How Side-Chain Changes Reshape a Nanobody Interface on YuzD

The surface covered by the binder is mostly helical. Acidic and basic side chains stand close together on it, around an exposed tryptophan and two small alanines, and nearby loops add prolines and an asparagine at the edge. It belongs to the putative disulfide oxidoreductase YuzD from Thermoactinomycetaceae. The binder is a nanobody, a single antibody domain that reaches its target mainly through three loops, CDR1, CDR2 and CDR3. The structures and the outcomes here are all computed, not measured: each effect was judged from a predicted complex and how favourable its interface appeared. Residues are numbered sequentially along each chain.

Target sequence: MKTQPIEILVFGADTPCPSCVNGPSSRETADWLEAALGRKYGSQITVRYIDIEHPEGEEETAFASRVLDGEYFYPVVVIGSEVVAEGDPKLKVIQTKLEALGAVPTELR

Starting binder sequence: DVQLQESGGGLVQAGGSLRLSCAASGSIFSLYYMGWWRQAPGKEREFVARILNSGSTRLADSVKGRFTISIDSAENTLALQMNRLKPEDTAVYYCFARSEDSYWGQGTQVTVSS

Predicted structure:
């Protein structure tokens, strides 16, 4: 039977915050996460970037508003409706969450 | 951990070409995300191009069709081929890479005379 991939949402904005100098944008951070996590877990995961200034859907709009209001420091990583990381996401934290949800590194075969 | 060293900058007339290289001290295969930023005098550092370990690329609109980003696995380098250069491309160009952590190079000056 097919299994649904674990969806990783990255909420962010193209405008860098004044204190976030010299780093990749939230969109580039999402692309980095897709490359790194895709290498390790393959099709078991998907990464979606959500522009907090142009969200789609009711749940994405509600959470994007909270990020715009400053409740979190973007980029914000969300898995299964849980905030897993914000600001400067760490791969190990995200990997731990994914494996707790059943993801298995593809290189183990 | 990773040291990035740019080379290939210099002075070139408008319409000319330059090729920038960025050597990495560790294996480039451990770097999931690599790219180039640039900073002109009095301006903020801006995105130019990036390449993922999959080979997927993205370029800023201002350089599309003129610049190409690539990885040379055998030489362990990231490259930026810059064609049809304009005075507006004058800047310090920085190499960037991200594995678990982020790394920046020291920058290389590109000057395009009119």
């Amino acid at each position: 039977m097919k299994t649904q991939p674990i969806e990783i949402l990255v909420f962010g904005a193209d405008t860098p915050c004044p204190s976030c100098v010299n780093g990749p944008s939230s969109r580039e951070t999402a692309d980095w996460l897709e490359a790194a996590l895709g290498r390790k877990y393959g099709s078991q995961i998907t990464v979606r970037y959500i522009d907090i200034e142009h969200p789609e859907g009711e749940e994405e709009t509600a959470f994007a508003s909270r990020v715009l209001d400053g409740e979190y420091f973007y980029p914000v990583v969300v898995i299964g409706s849980e905030v897993v990381a914000e600001g400067d996401p760490k791969l190990k934290v995200i990997q731990t969450k994914l494996e707790a949800l059943g993801a298995v590194p593809t290189e183990l075969r | 951990d990773v040291q990035l060293q740019e080379s290939g900058g210099g002075l070139v007339q408008a319409g000319g070409s330059l090729r920038l290289s960025c050597a990495a001290s560790g294996s480039i295969f451990s770097l999931y995300y690599m790219g180039w930023w640039r900073q002109a005098p009095g301006k903020e550092r801006e995105f130019v191009a990036r390449i993922l370990n999959s080979g997927s690329t993205r370029l800023a609109d201002s350089v599309k069709g003129r610049f190409t980003i690539s990885i040379d696995s055998a030489e362990n380098t990231l490259a930026l081929q810059m064609n049809r250069l304009k005075p507006e491309d004058t800047a310090v160009y920085y190499c960037f890479a991200r594995s678990e952590d982020s790394y920046w190079g020291q920058g290389t000056q590109v000057t395009v005379s009119s």

In the starting model, CDR1 of the binder lay over the target's helices. Binder Y33 hydrogen-bonded to target E28 and packed on E28 and W32, while binder Y32 packed on A36 and R39. From CDR2, R50 formed salt bridges with E28 and D31, and R58 formed another with E28. From CDR3, R98 packed on W32 and paired with D88, and the backbone of S99 hydrogen-bonded to W32. Framework residues W37 and F47 packed on P24 and E28. Each step below changed one or two binder residues and was compared with the running best, which at first was this starting design.

The first step made the CDR1 mutation Y33N. With Y33N, this binder was predicted to grip the target much worse, so the starting design remained the running best. Y33 had both bonded to E28 and packed on E28 and W32, whereas N33 did not settle into a reliable position. Asparagine is polar but small and has no ring, which probably left the packing unreplaced.

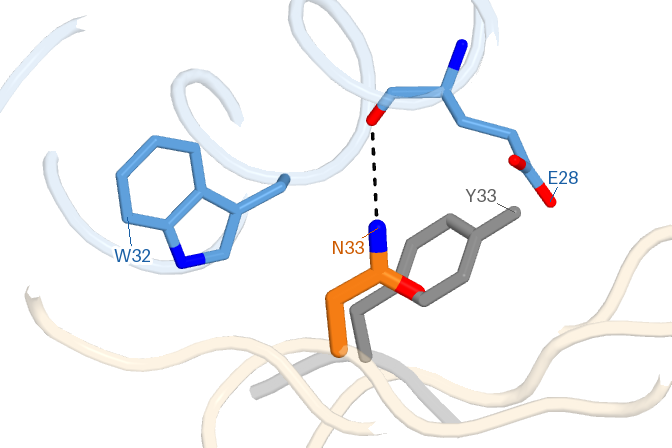
Close-up of Y33N, with the old side chain in gray, the new one in orange and the target's residues, E28 and W32, in blue. These views use one predicted model apiece and draw its polar contacts as dashes; the discussion ignores those that don't recur across predictions.

The next step changed the neighbouring CDR1 residue, Y32D. Y32D was expected to improve binding, and it was carried forward as the running best. Y32 had packed on A36 and R39; D32 packed on A35 and A36 and formed a salt bridge with R39. An acidic side chain facing a basic one is a likely reason. Elsewhere, binder N53 gained a hydrogen bond to the backbone of A35.

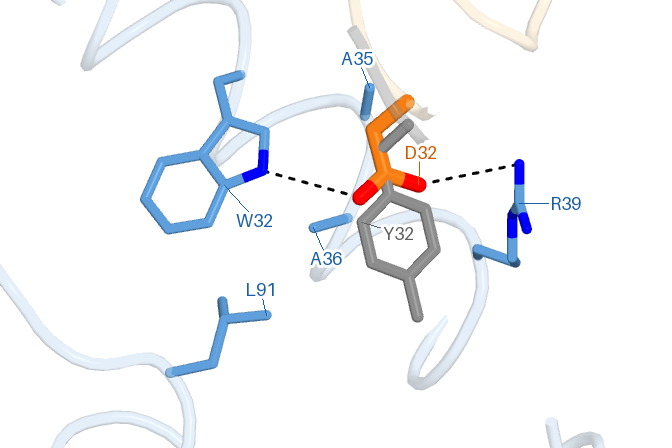
Close-up of Y32D beside target residues including A35, A36 and R39.

On that background came Y33K. Under Y33K, interaction with the target was predicted to be strongly disfavoured, and the running best stood. Y33 now packed on D31 as well as E28 and W32, and K33 had no dependable placement there. Lysine's positive charge might have been expected to suit E28 and D31, but it apparently did not make up for the lost aromatic ring.

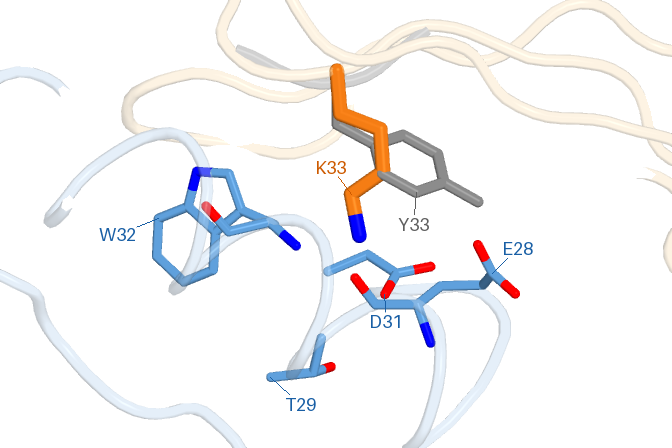
Close-up of Y33K laid onto the earlier design's pose, with target residues E28, T29, D31 and W32.

The following step placed arginine at the same position, Y33R. Checked in silico, Y33R looked like a large downgrade for the binder, and it was not kept. The contacts at stake were again the bond to E28 and the packing on E28, D31 and W32, and R33 could not be placed with confidence. Here too, positive charge seems a poor substitute for tyrosine's ring and hydroxyl.

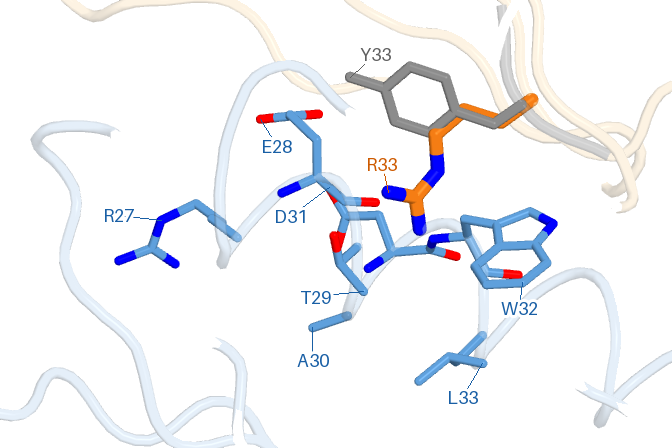
Close-up of Y33R laid onto the earlier design's pose, with target residues including E28, D31 and W32.

Attention then moves to CDR3, where R98F and S99Y were made together. The likely effect of the pair was that binding got much weaker, so the running best was unchanged. R98 had packed on W32 and paired with D88, and the S99 backbone had bonded to W32; neither new residue found a reliable position. Phenylalanine cannot replace arginine's charge opposite D88, but the shared result does not show which mutation mattered more.

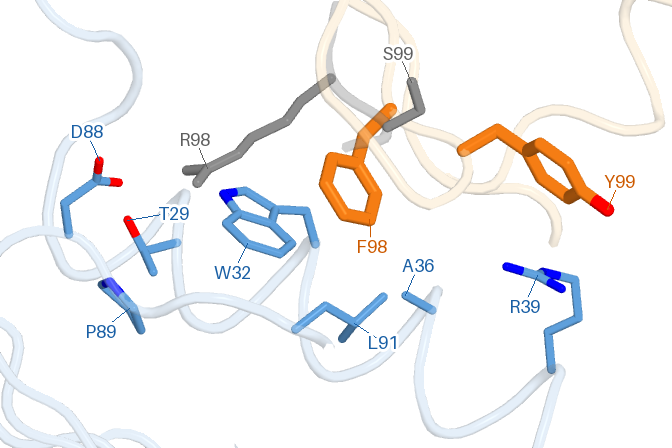
Close-up of R98F and S99Y near target residues including W32, D88 and P89.

The next pair joined CDR2 to CDR3: R50Y with S99D. With both in place, this binder was predicted to grip the target much worse, and neither was retained. R50 had held D31 through a salt bridge; Y50 packed on E28 and D31 and hydrogen-bonded to D31. D99 made only a marginal approach to W32, in place of the S99 backbone bond. Losing a positive charge beside acidic residues may have contributed, though the pair cannot be separated.

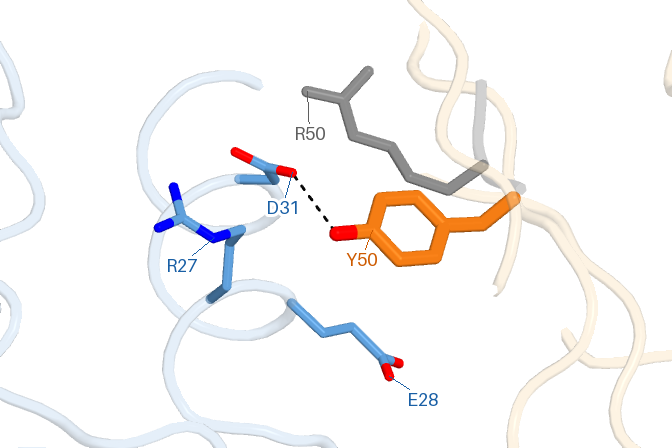
Close-up of R50Y, with target residues R27, E28 and D31.

Another CDR3 pair followed, R98S and S102N. Together they were expected to weaken binding greatly, and the running best held. R98 had contacted W32 and D88, while S102 had no steady contact to lose. Neither replacement was confidently placed. Serine is short and uncharged, so the loss of the R98 contacts is a plausible cause, but S102N was never separated from it.

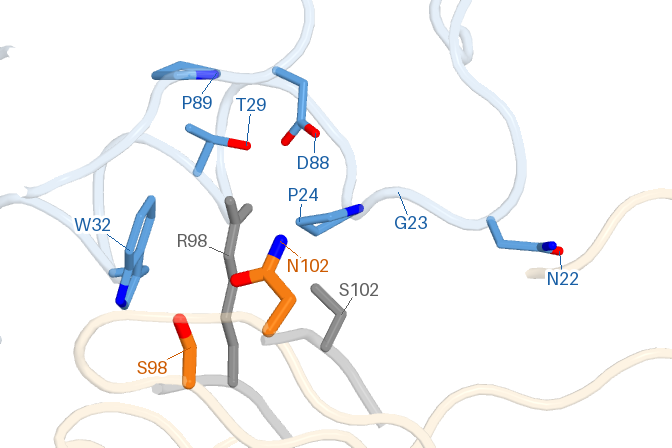
Close-up of R98S and S102N, with target residues including W32, D88 and P89.

Back in CDR1, the next step was D32T. Under D32T, interaction with the target was predicted to be strongly disfavoured, so D32 stayed. T32 hydrogen-bonded to the target's W32 and still packed on A36, but the salt bridge with R39 was gone. Threonine is polar yet uncharged, which probably explains much of the loss. Packing by Y33, W37 and L52 also thinned, despite a new bond from R98 to T29.

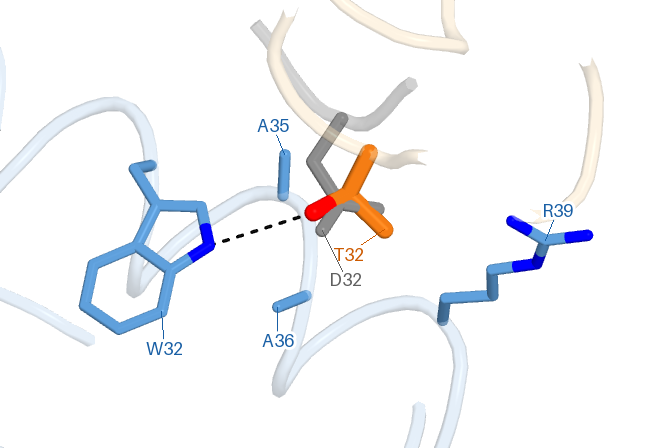
Close-up of D32T, with target residues W32, A35, A36 and R39.

Two glycines came next, L52G in CDR2 and R98G in CDR3. Checked in silico, the pair looked like a large downgrade and was set aside. L52 had packed on D31 and A35, and R98 had met W32 and D88; neither glycine was modelled in a dependable position. Glycine has no side chain to supply such contacts, but this step alone cannot divide the loss between the two sites.

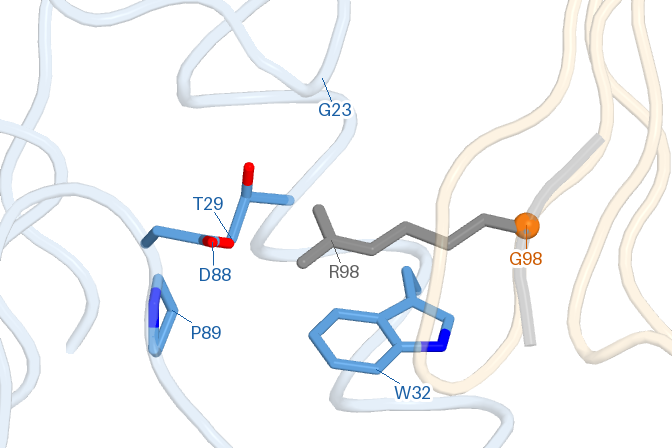
Close-up of R98G laid onto the earlier design's pose, with target residues including W32 and D88.

Position 32 changed again in D32M. The likely effect of D32M was that binding got much weaker, and the running best was kept. D32 had packed on A35 and A36 and paired with R39, while M32 had no trustworthy placement. Methionine offers bulk without charge, so it could not restore the salt bridge.

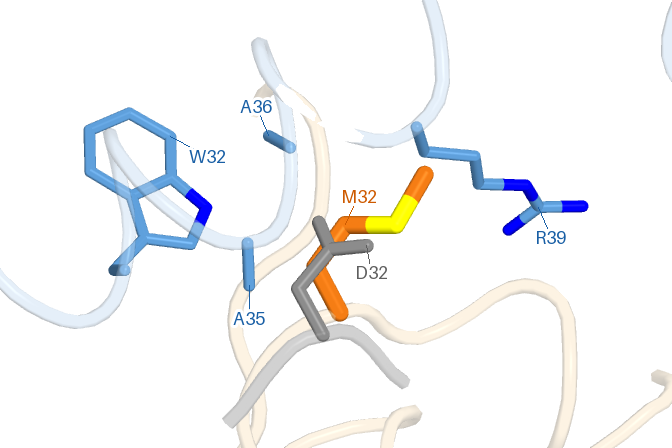
Close-up of D32M, with target residues W32, A35, A36 and R39.

A closer relative of aspartate followed, D32E. With D32E, this binder was predicted to grip the target much worse, and D32 was retained. Yet E32 kept the salt bridge with R39 and packed on A35, A36 and R39. The listed contacts therefore do not explain the loss; glutamate's extra length may fit less well here.

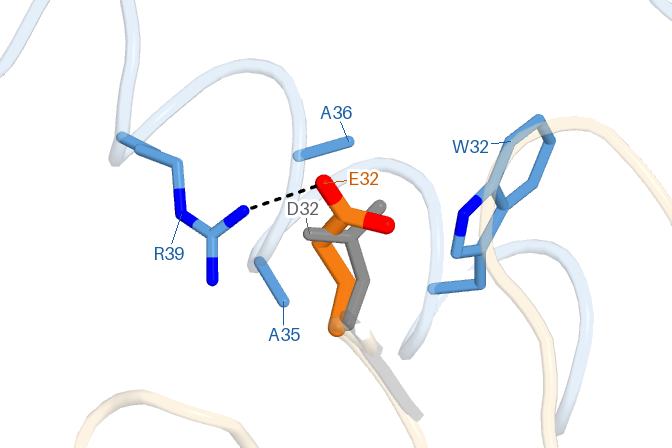
Close-up of D32E, with target residues W32, A35, A36 and R39.

The next step made L52G by itself. L52G was expected to weaken binding greatly, so the leucine remained. L52 had packed on D31 and A35, and G52 had no confident position. Loss of the greasy side chain is the likely reason. This single mutation shows that L52G is enough for a large predicted loss without R98G.

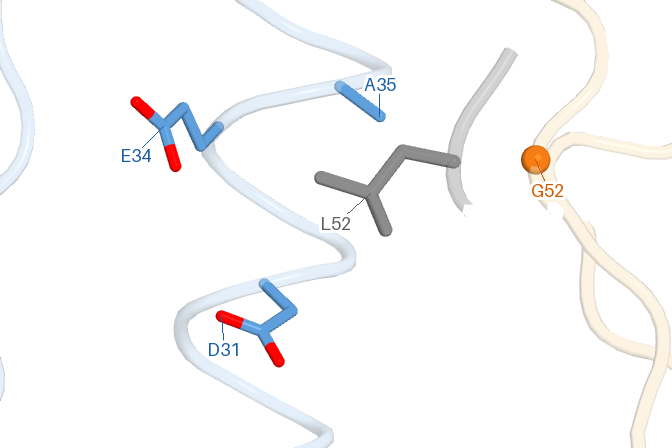
Close-up of L52G, with target residues D31, E34 and A35.

At position 33, tyrosine then gave way to a larger aromatic residue, Y33W. Under Y33W, interaction with the target was predicted to be strongly disfavoured, and the running best did not change. Y33 had bonded to E28 and packed on E28, D31 and W32, but W33 was not reliably positioned. Since tryptophan is aromatic, a ring alone seems insufficient; its greater size may be a poor fit.

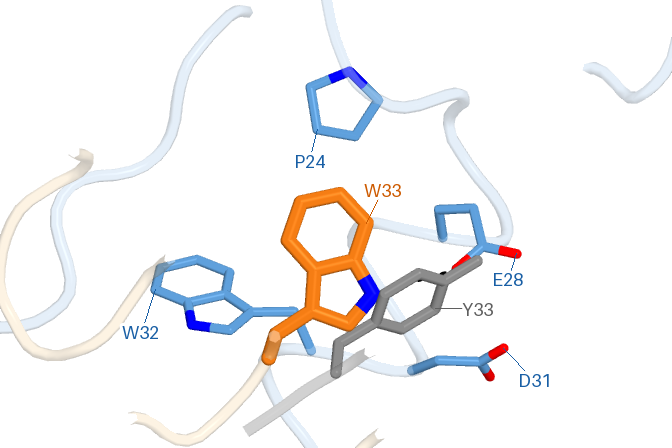
Close-up of Y33W, with target residues P24, E28, D31 and W32.

Two CDR1 mutations were then combined, L31I and Y33D. Checked in silico, the pair looked like a large downgrade and was not adopted. L31 had only grazed R39, whereas Y33 had its full set of contacts; neither new residue was placed with confidence. An aspartate at 33 would bring negative charge towards E28 and D31, a plausible penalty, although L31I may have contributed.

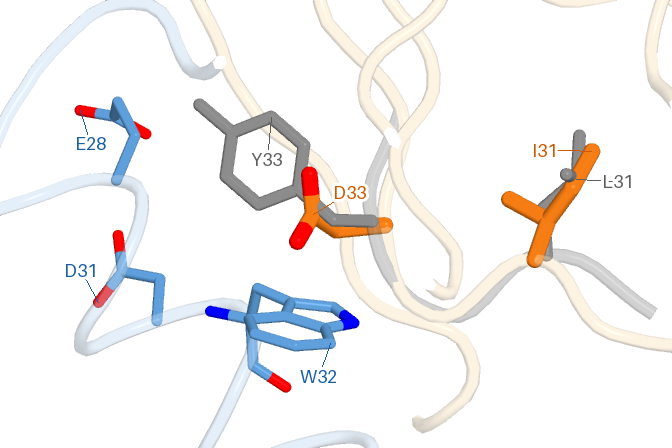
Close-up of Y33D and L31I laid onto the earlier design's pose, with target residues E28, D31 and W32.

The next pair was S30D in CDR1 and S54T in CDR2. The likely effect of the two together was that binding got stronger, and both were carried forward. The contacts offer little explanation: residue 30 stayed at the fringe of R39, residue 54 had no steady contact before or after, and some packing by Y33 and W37 was lost. Negative charge near R39 may help, but the gain belongs to the pair.

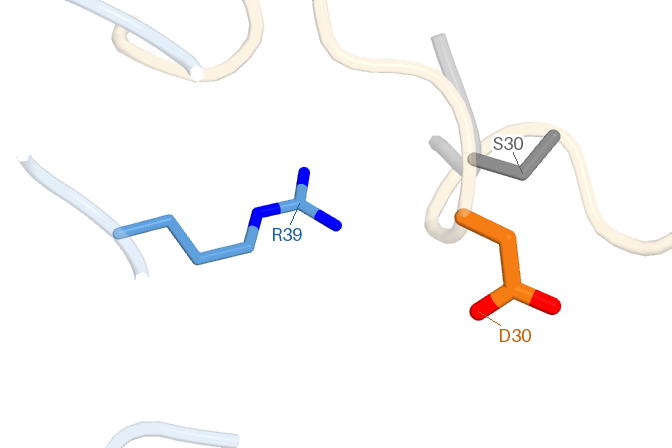
Close-up of S30D, with target residue R39.

On this new running best, L31W was made. With L31W, this binder was predicted to grip the target much worse, so L31 remained. The L31 backbone had hydrogen-bonded to R39, and W31 was left with only a slight contact there. Tryptophan's bulk may have disturbed the loop. A new bond from W104 to the backbone of N22 did not offset the loss.

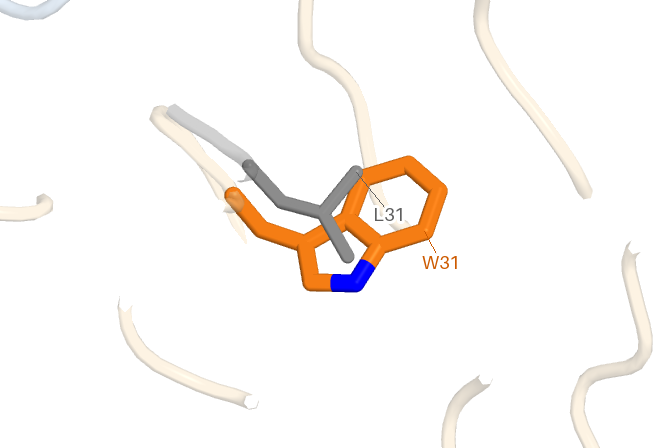
Close-up of L31W, with no target residue close enough to be drawn.

The following step was M34L, also in CDR1. M34L was expected to improve binding, and it joined the running best. Neither M34 nor L34 had a steady target contact. D32 gained packing on A35 while W37 lost packing on G23, which explains the result only in part; a subtle effect on the loop is possible.

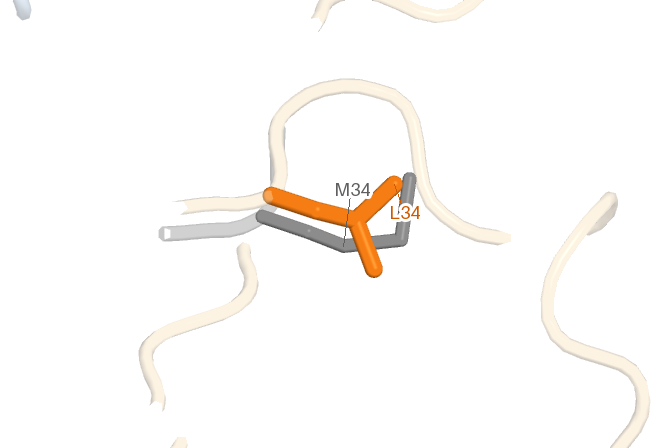
Close-up of M34L, with no target residue close enough to be drawn.

L31W was then repeated with L34 present. Under L31W, interaction with the target was predicted to be essentially unaffected, and the running best was left as it was. The L31 backbone bond to R39 again disappeared, but this time the D30 backbone formed one, and W37 and R45 gained packing on G23 and N22. These may have balanced the loss, including that of D32's packing on A35. The same mutation was thus predicted to behave differently on two backgrounds that differ only at position 34.

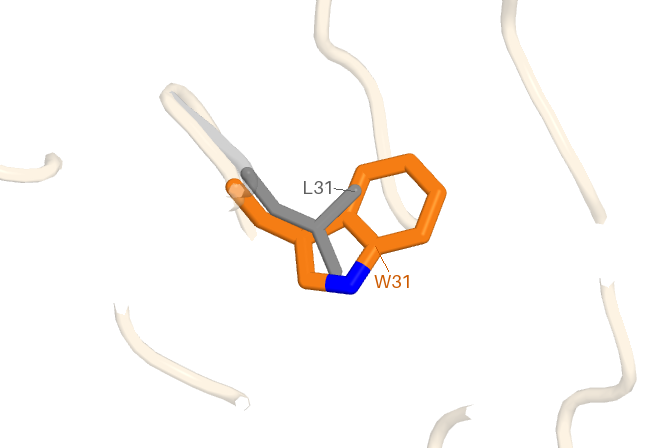
Close-up of L31W in the binder carrying L34, with no target residue close enough to be drawn.

The overall best was therefore the design carrying Y32D, S30D, S54T and M34L, predicted to bind far better than the start.

Final binder sequence: DVQLQESGGGLVQAGGSLRLSCAASGSIFDLDYLGWWRQAPGKEREFVARILNTGSTRLADSVKGRFTISIDSAENTLALQMNRLKPEDTAVYYCFARSEDSYWGQGTQVTVSS

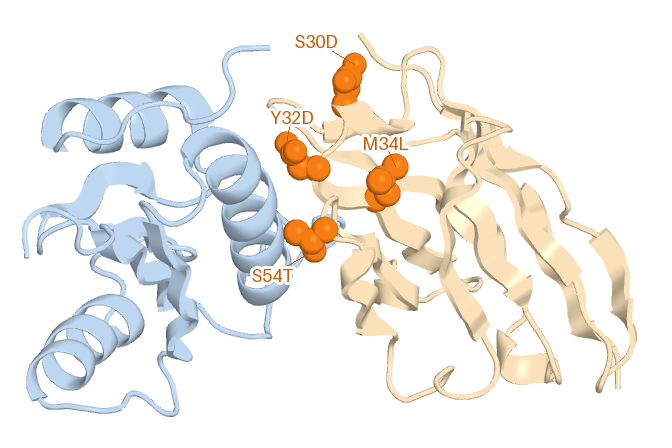
The whole final complex, with the target in pale blue, the binder in pale orange and the side chains that differ from the start shown as orange spheres.

Taken together, the predictions favor a binder that answers this charged, helical surface with precisely sized side chains. At position 33 they favor tyrosine, which bonds to E28 and packs on E28 and W32; asparagine, lysine, arginine and tryptophan each fared much worse alone, as did aspartate alongside L31I. At position 32 they favor aspartate, which pairs with R39 beside A35 and A36. Charge is not enough there, since glutamate kept the salt bridge and still lost ground. At position 52 they favor a greasy side chain such as leucine against D31 and A35, and glycine is best avoided.

Other lessons are less certain. Arginine at 98 matches W32 and D88, and arginine at 50 matches E28 and D31, but their replacements were only modelled alongside other mutations. The same caution applies to serine at 99, whose backbone meets W32, and to the gain shared by S30D and S54T. Leucine at 34 was favored without touching the target steadily, so residues behind the interface deserve attention too. Tryptophan at 31 is a risk whose predicted cost depended on its neighbour at 34, a reminder to recheck a mutation when its background changes.